How can a binder grip a largely helical surface where greasy side chains lie among polar and charged ones? Covering hydrocarbon is generally favorable, but any polar group buried with it gives up water and needs a new partner. That is the problem facing a nanobody directed at an anti-sigma factor antagonist from the Terrabacteria group.

Target: MAQQMTETSVRPVDNAASVIDILGEITARSEEQLMEAYARASGAETRVVILNFVRLDYMNSGGIGLLVTMLVRANRQKQKLCVYGLNEHYRQIFELTRLDEAIAIYDDEPAAVAGAKAS

Starting nanobody: QVQLVESGGGMVQPGGSLRLSCAASGFTFSRSMMSWVRRAPGKGPEWVSVILPVGGITSYADSVEGRFTISRDNAKNTLYLQMNSLKPEDTALYYCARYGRVGLYGEQSYWGQGTQVTVSS

All structures and outcomes here are computed predictions, plausible but untested by experiment. Numbering runs sequentially along each chain, without antibody conventions, and residues belong to the binder unless assigned to the target. Each round modifies the running best, which is initially the starting nanobody.

## Round 1

Q: G55 in CDR2 has no steady contact, while Y99 in CDR3 touches target V72 and hydrogen-bonds to target N75. Would the binder be expected to bind better or worse after G55F and Y99F?

A: Better, and both substitutions are kept. F55 covers target L96 and T97, while F99 gives up the hydrogen bond and rests against target L71 and V72. Added nonpolar burial probably helps, though neither substitution can be credited alone.

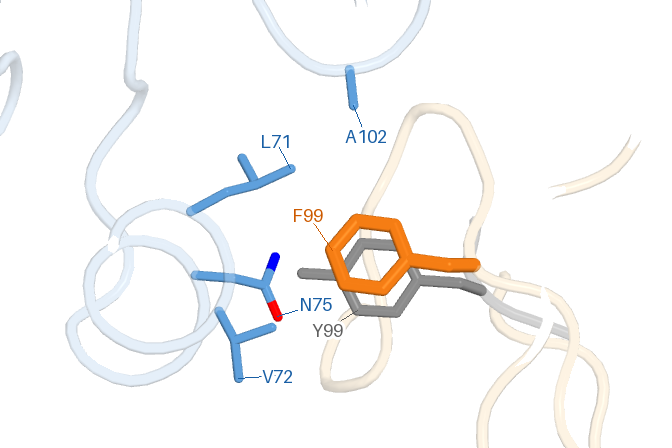
Y99F beside target L71, V72, N75 and A102, with the old side chain gray, the new one orange and target residues blue. Here and below, any dashes link polar atoms that lie close in one sampled model; a bond that most other predictions lack is treated as absent in the text.

## Round 2

Q: R31 in CDR1 lies near the like-charged target R98. S59 in CDR2 hydrogen-bonds to target G65 and T69, and Y105 in CDR3 leans on target N75 and R76. Does the R31D, S59L, Y105T variant improve predicted binding?

A: No, it is a large regression. No reliable complex emerges, so contacts cannot explain it. Any relief of charge repulsion is apparently insufficient.

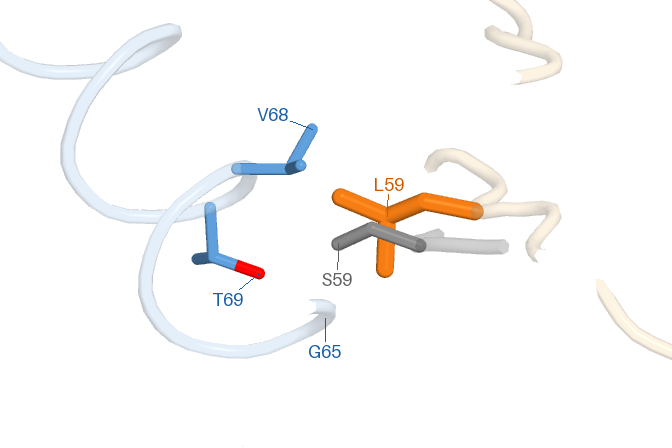
S59L beside target G65, V68 and T69.

## Round 3

Q: S59 and Y105 hold those same contacts, and R101 in CDR3 grazes target E101. With S59G, R101M and Y105H, is the binder predicted to become less sticky?

A: Yes, much less sticky, with no convincing placement on the target. Losing the serine hydroxyl or the tyrosine ring could be responsible.

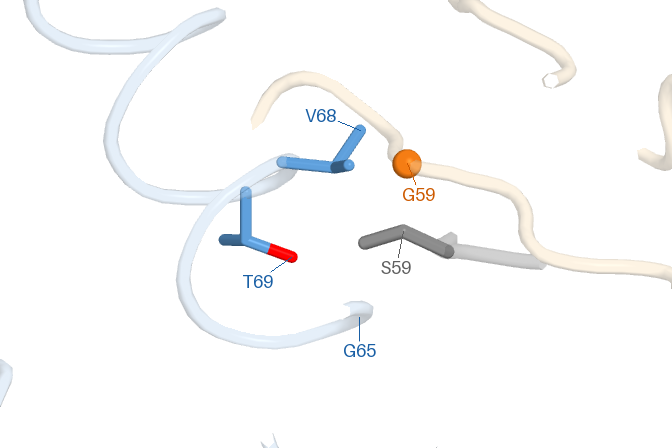
S59G beside target G65, V68 and T69.

## Round 4

Q: I57 in CDR2 touches target S61 and I64, along the helix that S59 contacts. Is the I57N, S59L variant a predicted improvement or regression over the running best?

A: A large regression, and the binding geometry is uncertain. Asparagine may be too polar beside target I64, or leucine too long for position 59.

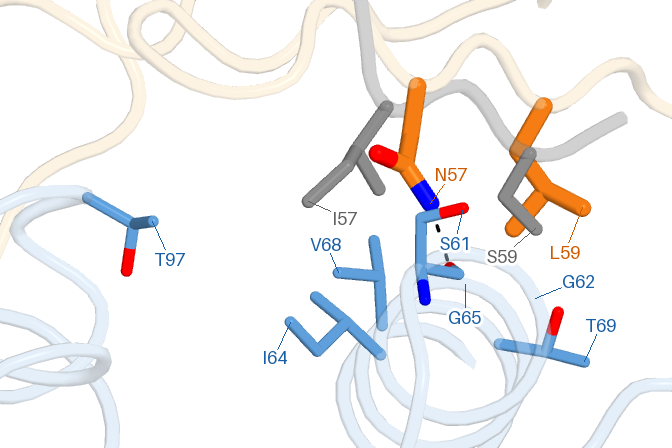
S59L and I57N near target S61, I64, G65, V68 and T69.

## Round 5

Q: V54 in CDR2 touches target T97, and S59 meets target V68 besides making its hydrogen bonds. After V54I and S59V, is this a worse binder in the model than the running best?

A: No, it is predicted to bind better, and both substitutions carry forward. I54 reaches target L96 as well as T97, and F55 gains target I93. V59 trades the hydrogen bonds for packing against target G65, V68 and T69. Glycine leaves a shallow space on a helix, which compact valine plausibly fills.

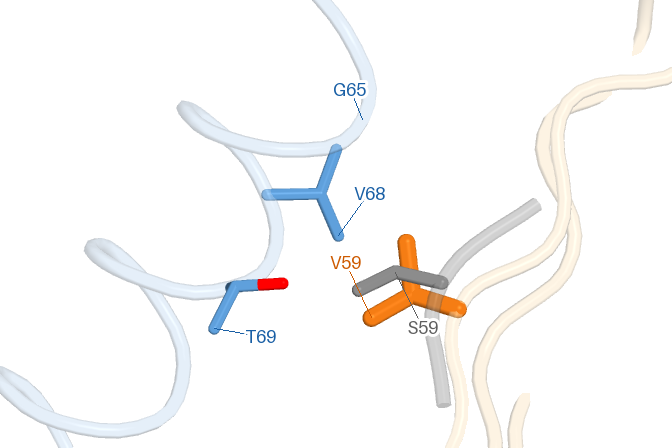
S59V beside target G65, V68 and T69.

## Round 6

Q: M33 in CDR1 skims target T97, R98, L99 and A102. In CDR3, V102 has no regular partner, while L104 touches target V72 and bonds through its backbone to target N75. Would modelled binding be better or worse after M33I, V102Y and L104V?

A: Better, and all three join the running best. I33 settles against target R98 and L99. Y102 lies against target K80, hydrogen-bonds to target S119, and uses its backbone to bond to target N75 and the backbone of target A102. V104 only brushes target N75, so the gain seems likelier to come from the other two.

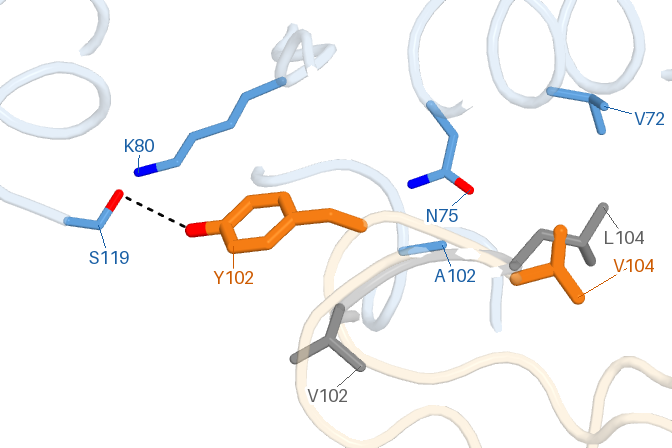
V102Y and L104V near target V72, N75, K80, A102 and S119.

## Round 7

Q: V59 now rests on target G65 and V68, while R101 and V104 graze target E101 and N75, respectively. Does the V59E, R101H, V104I variant represent a predicted improvement in binding?

A: No, a large regression. E59 keeps only target G65, H101 stays peripheral, and Y102 loses target S119, although the I104 backbone bonds to target N75. Placing a carboxylate against a mostly nonpolar patch is a likely cost.

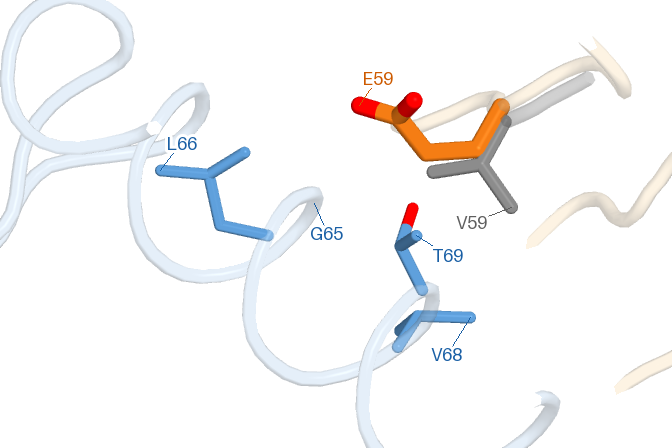
V59E beside target G65, L66, V68 and T69.

## Round 8

Q: V59 covers target G65 and V68, while G103 and V104 lightly touch target N75. With V59S, G103Y and V104L, is the binder expected to become less sticky?

A: Yes, less sticky. S59 recovers its hydrogen bond to target T69, L104 regains target V72, and D62 forms a salt bridge with target R73. However, Y103 adds little, and Y102 loses target K80, A102 and S119. Replacing the flexible glycine may disturb that loop.

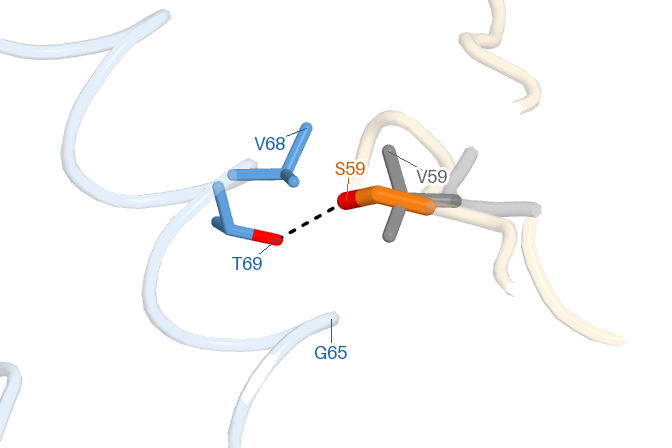
V59S beside target G65, V68 and T69.

## Round 9

Q: I33 contacts target R98 and L99, and F99 contacts target L71. In terms of predicted binding, is the I33Q, F99A variant an improvement or a regression?

A: A large regression, with no dependable bound structure. One substitution adds polarity and the other removes a ring, so both may erode the nonpolar interface.

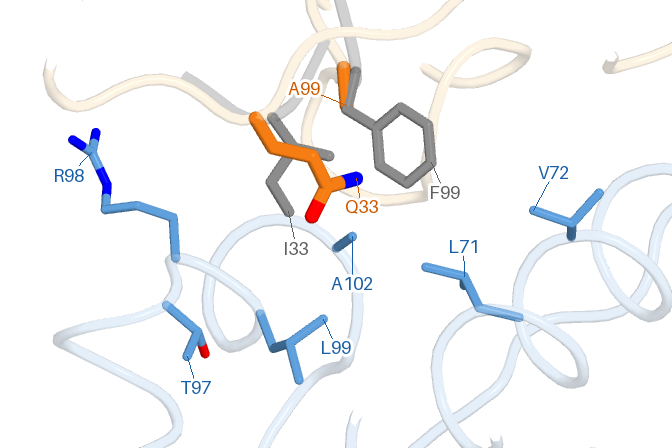
I33Q and F99A near target L71, V72, R98 and L99.

## Round 10

Q: I33 sits against target R98 and L99, and Y105 against target N75 and R76, while G106 skims target N75. Is this a worse binder in the model after I33D, Y105T and G106M?

A: Yes, far worse. D33 and T105 hardly reach the target, M106 finds no steady partner, and V50 and P53 lose packing too. Aspartate makes no salt bridge with target R98, suggesting that this spot favors hydrocarbon despite the nearby charge.

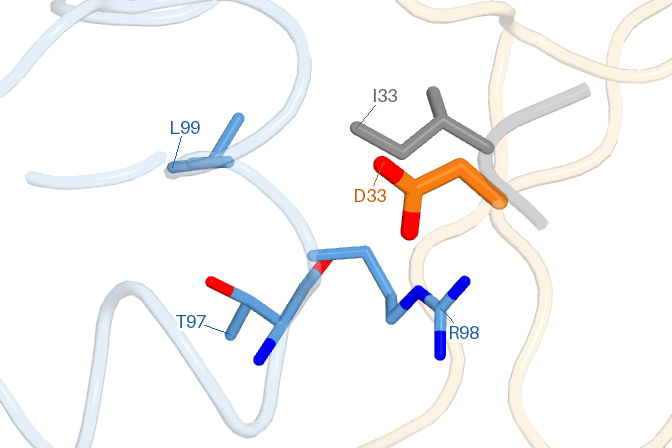
I33D beside target T97, R98 and L99.

## Round 11

Q: R31 grazes target R98, V59 covers target G65 and V68, and V104 brushes target N75. Would the binder be predicted to bind better or worse after R31Q, V59Q and V104Y?

A: Much worse, apparently. Q31 remains marginal, Q59 hydrogen-bonds to target G65 and T69, and Y104 leans on target N75. Meanwhile Y102 loses target N75, K80 and A102, which may outweigh the new bonds.

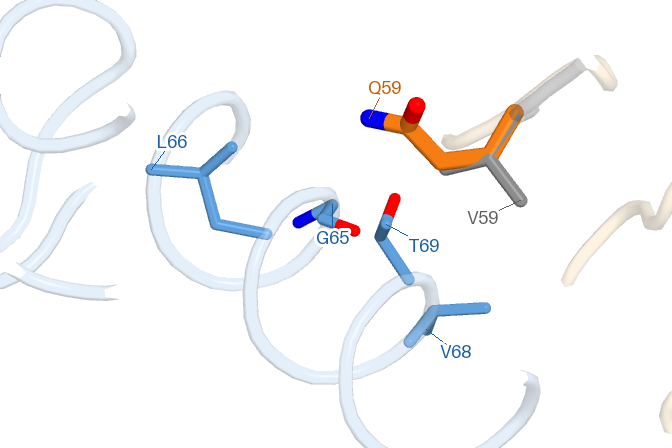
V59Q beside target G65, L66, V68 and T69.

## Round 12

Q: F55 spans target I93, L96 and T97, R101 grazes target E101, and Y105 meets target N75 and R76. Does the F55T, R101H, Y105K variant improve computed binding?

A: No, it is a large regression, and the binder has no trustworthy placement. Removing both aromatic rings probably sacrifices broad packing, and target R76 might repel the lysine.

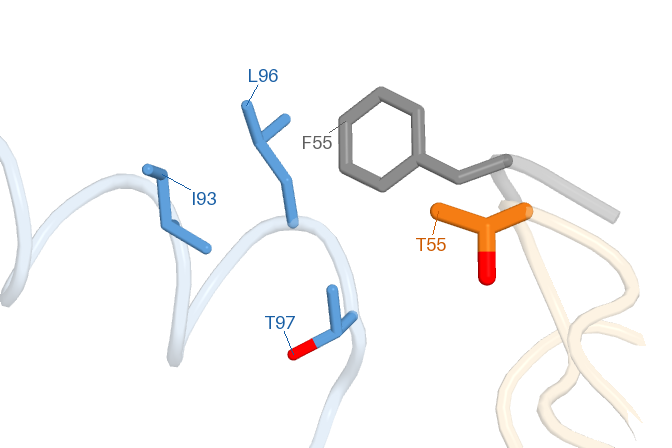
F55T beside target I93, L96 and T97.

## Round 13

Q: I57 touches target S61 and I64, and V59 touches target G65 and V68. With I57V and V59Y, does the modelled binder become less sticky?

A: Yes, far less sticky. V57 retains only target I64, Y59 shifts to target T69 and V72, and Y102 loses its backbone bond to target A102. The ring seems too large for the space valine occupies.

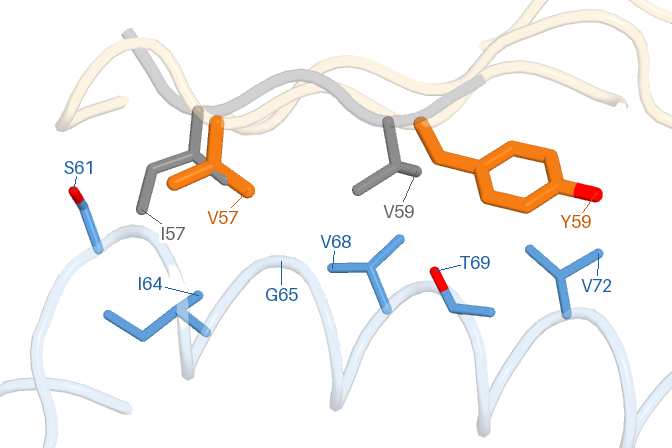
V59Y and I57V near target S61, I64, G65, V68, T69 and V72.

## Round 14

Q: P53 in CDR2 rests on target T97 and R98, and Y105 on target N75 and R76. Is the P53R, Y105N variant an expected improvement or regression?

A: A large regression. R53 preserves the packing and adds a hydrogen bond to the backbone of target L96, but N105 disengages and Y102 loses its bonds to target A102 and S119. A loosened CDR3 is a plausible cause.

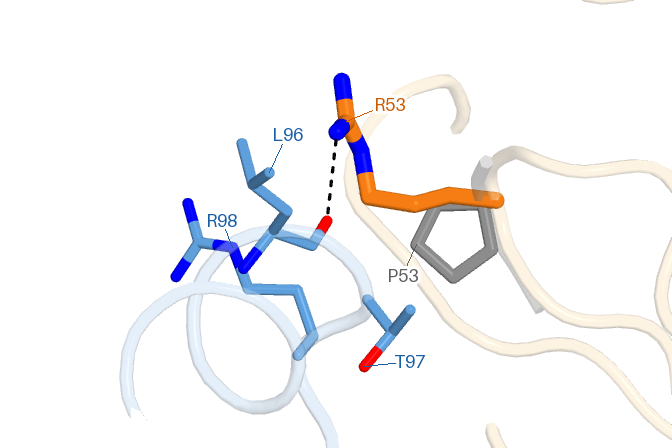
P53R beside target L96, T97 and R98.

## Round 15

Q: V50 in CDR2 touches target V68, I57 touches target S61 and I64, and V59 touches target G65 and V68. Is predicted binding worse after V50I, I57M and V59S?

A: Yes, far worse, and no clear binding mode appears. Earlier designs accommodate S59, so crowding at position 50 or 57 may contribute.

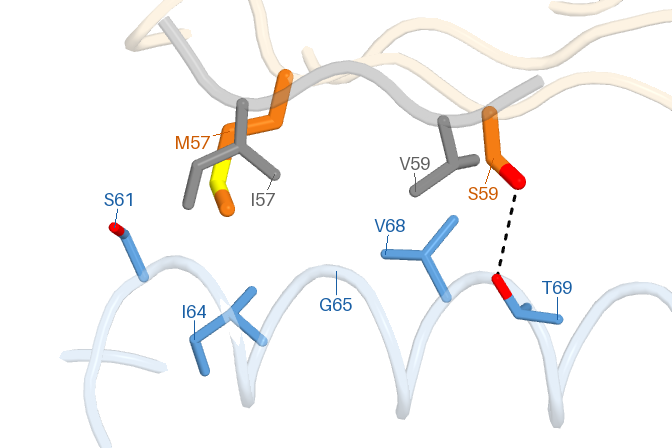
I57M and V59S near target S61, I64, G65, V68 and T69.

## Round 16

Q: L52 in CDR2 bridges target V68 and T97, and I54 covers target L96 and T97. Would computed binding be better or worse after L52I and I54M?

A: Worse. I52 keeps the same partners, but M54 loses target T97, and Y102 loses target K80, A102 and S119. Both substitutions remain nonpolar, so shape appears to matter too.

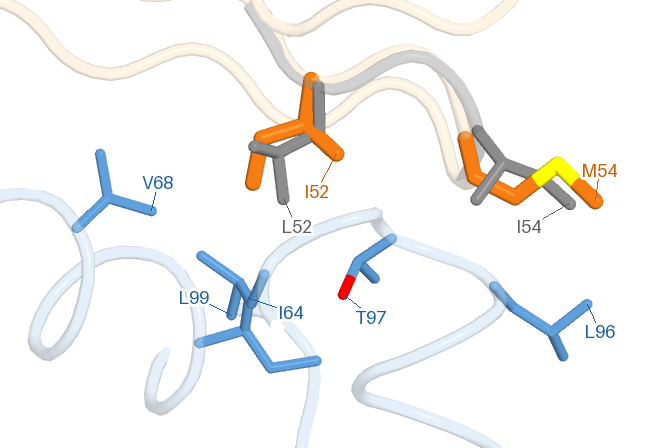
L52I and I54M near target I64, V68, L96, T97 and L99.

## Round 17

Q: I54 and F55 share target L96 and T97, and F55 also reaches target I93. Do the reversions I54V and F55G improve predicted binding?

A: No, they give a large regression. V54 retains its partners, but G55 makes no lasting contact, and Y102 loses its bonds to target A102 and S119. The missing ring is the likelier cause.

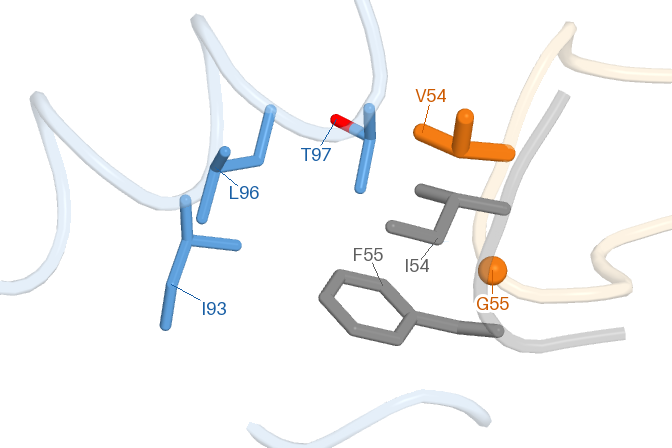
I54V and F55G beside target I93, L96 and T97.

## Round 18

Q: L52 lies against target V68 and T97, and I57 against target S61 and I64. With L52S and I57W, is the binder predicted to become less sticky?

A: Yes, much less sticky, with no credible docking arrangement. Serine may leave a cavity, while tryptophan may crowd the target helix.

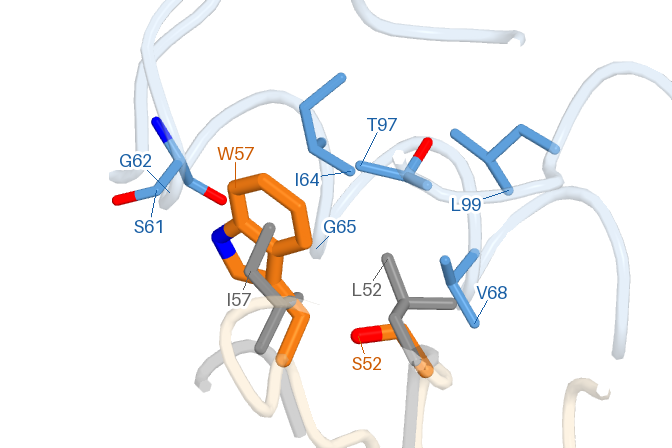
I57W and L52S near target S61, I64, G65, V68 and T97.

## The overall best

The round 6 design is the overall best, and it is predicted to bind far better than the start. It carries M33I, V54I, G55F, S59V, Y99F, V102Y and L104V.

Final nanobody: QVQLVESGGGMVQPGGSLRLSCAASGFTFSRSIMSWVRRAPGKGPEWVSVILPIFGITVYADSVEGRFTISRDNAKNTLYLQMNSLKPEDTALYYCARFGRYGVYGEQSYWGQGTQVTVSS

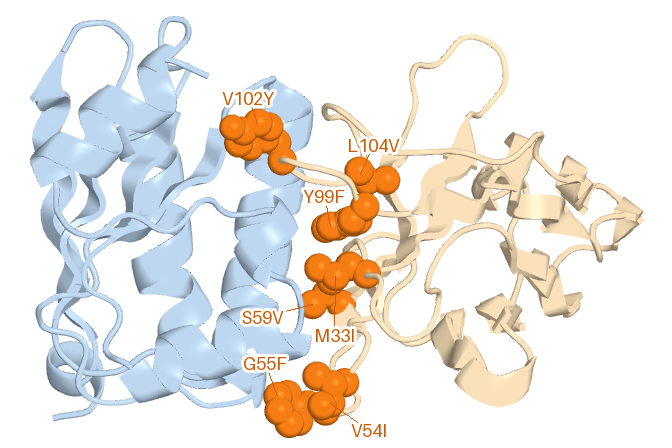
The final complex, with the target pale blue, the binder pale orange and side chains that differ from the start as orange spheres.

## What this target wants

Every round combines substitutions, so preferences at single positions are inferences. The predictions favor a closely fitted nonpolar surface. Framework W47, together with V50, L52, I57, V59 and F99, covers the target helix from S61 to V72, with compact valine the favored choice at binder position 59. I33, P53, I54 and the aromatic F55 cover target I93 and L96 through L99.

At the polar edge, the predictions favor tyrosines at binder positions 102 and 105. These pack against target N75, R76 and K80 while their backbones supply hydrogen bonds. Many poorer variants lose Y102 contacts, even when the substitutions lie in another loop.

The predictions argue against polar or charged residues at binder position 33, long or bulky ones at 59, reshaping 52 or 57, and removing the rings at 55, 99 or 105. An extra hydrogen bond or salt bridge does not appear to compensate for a poorer fit.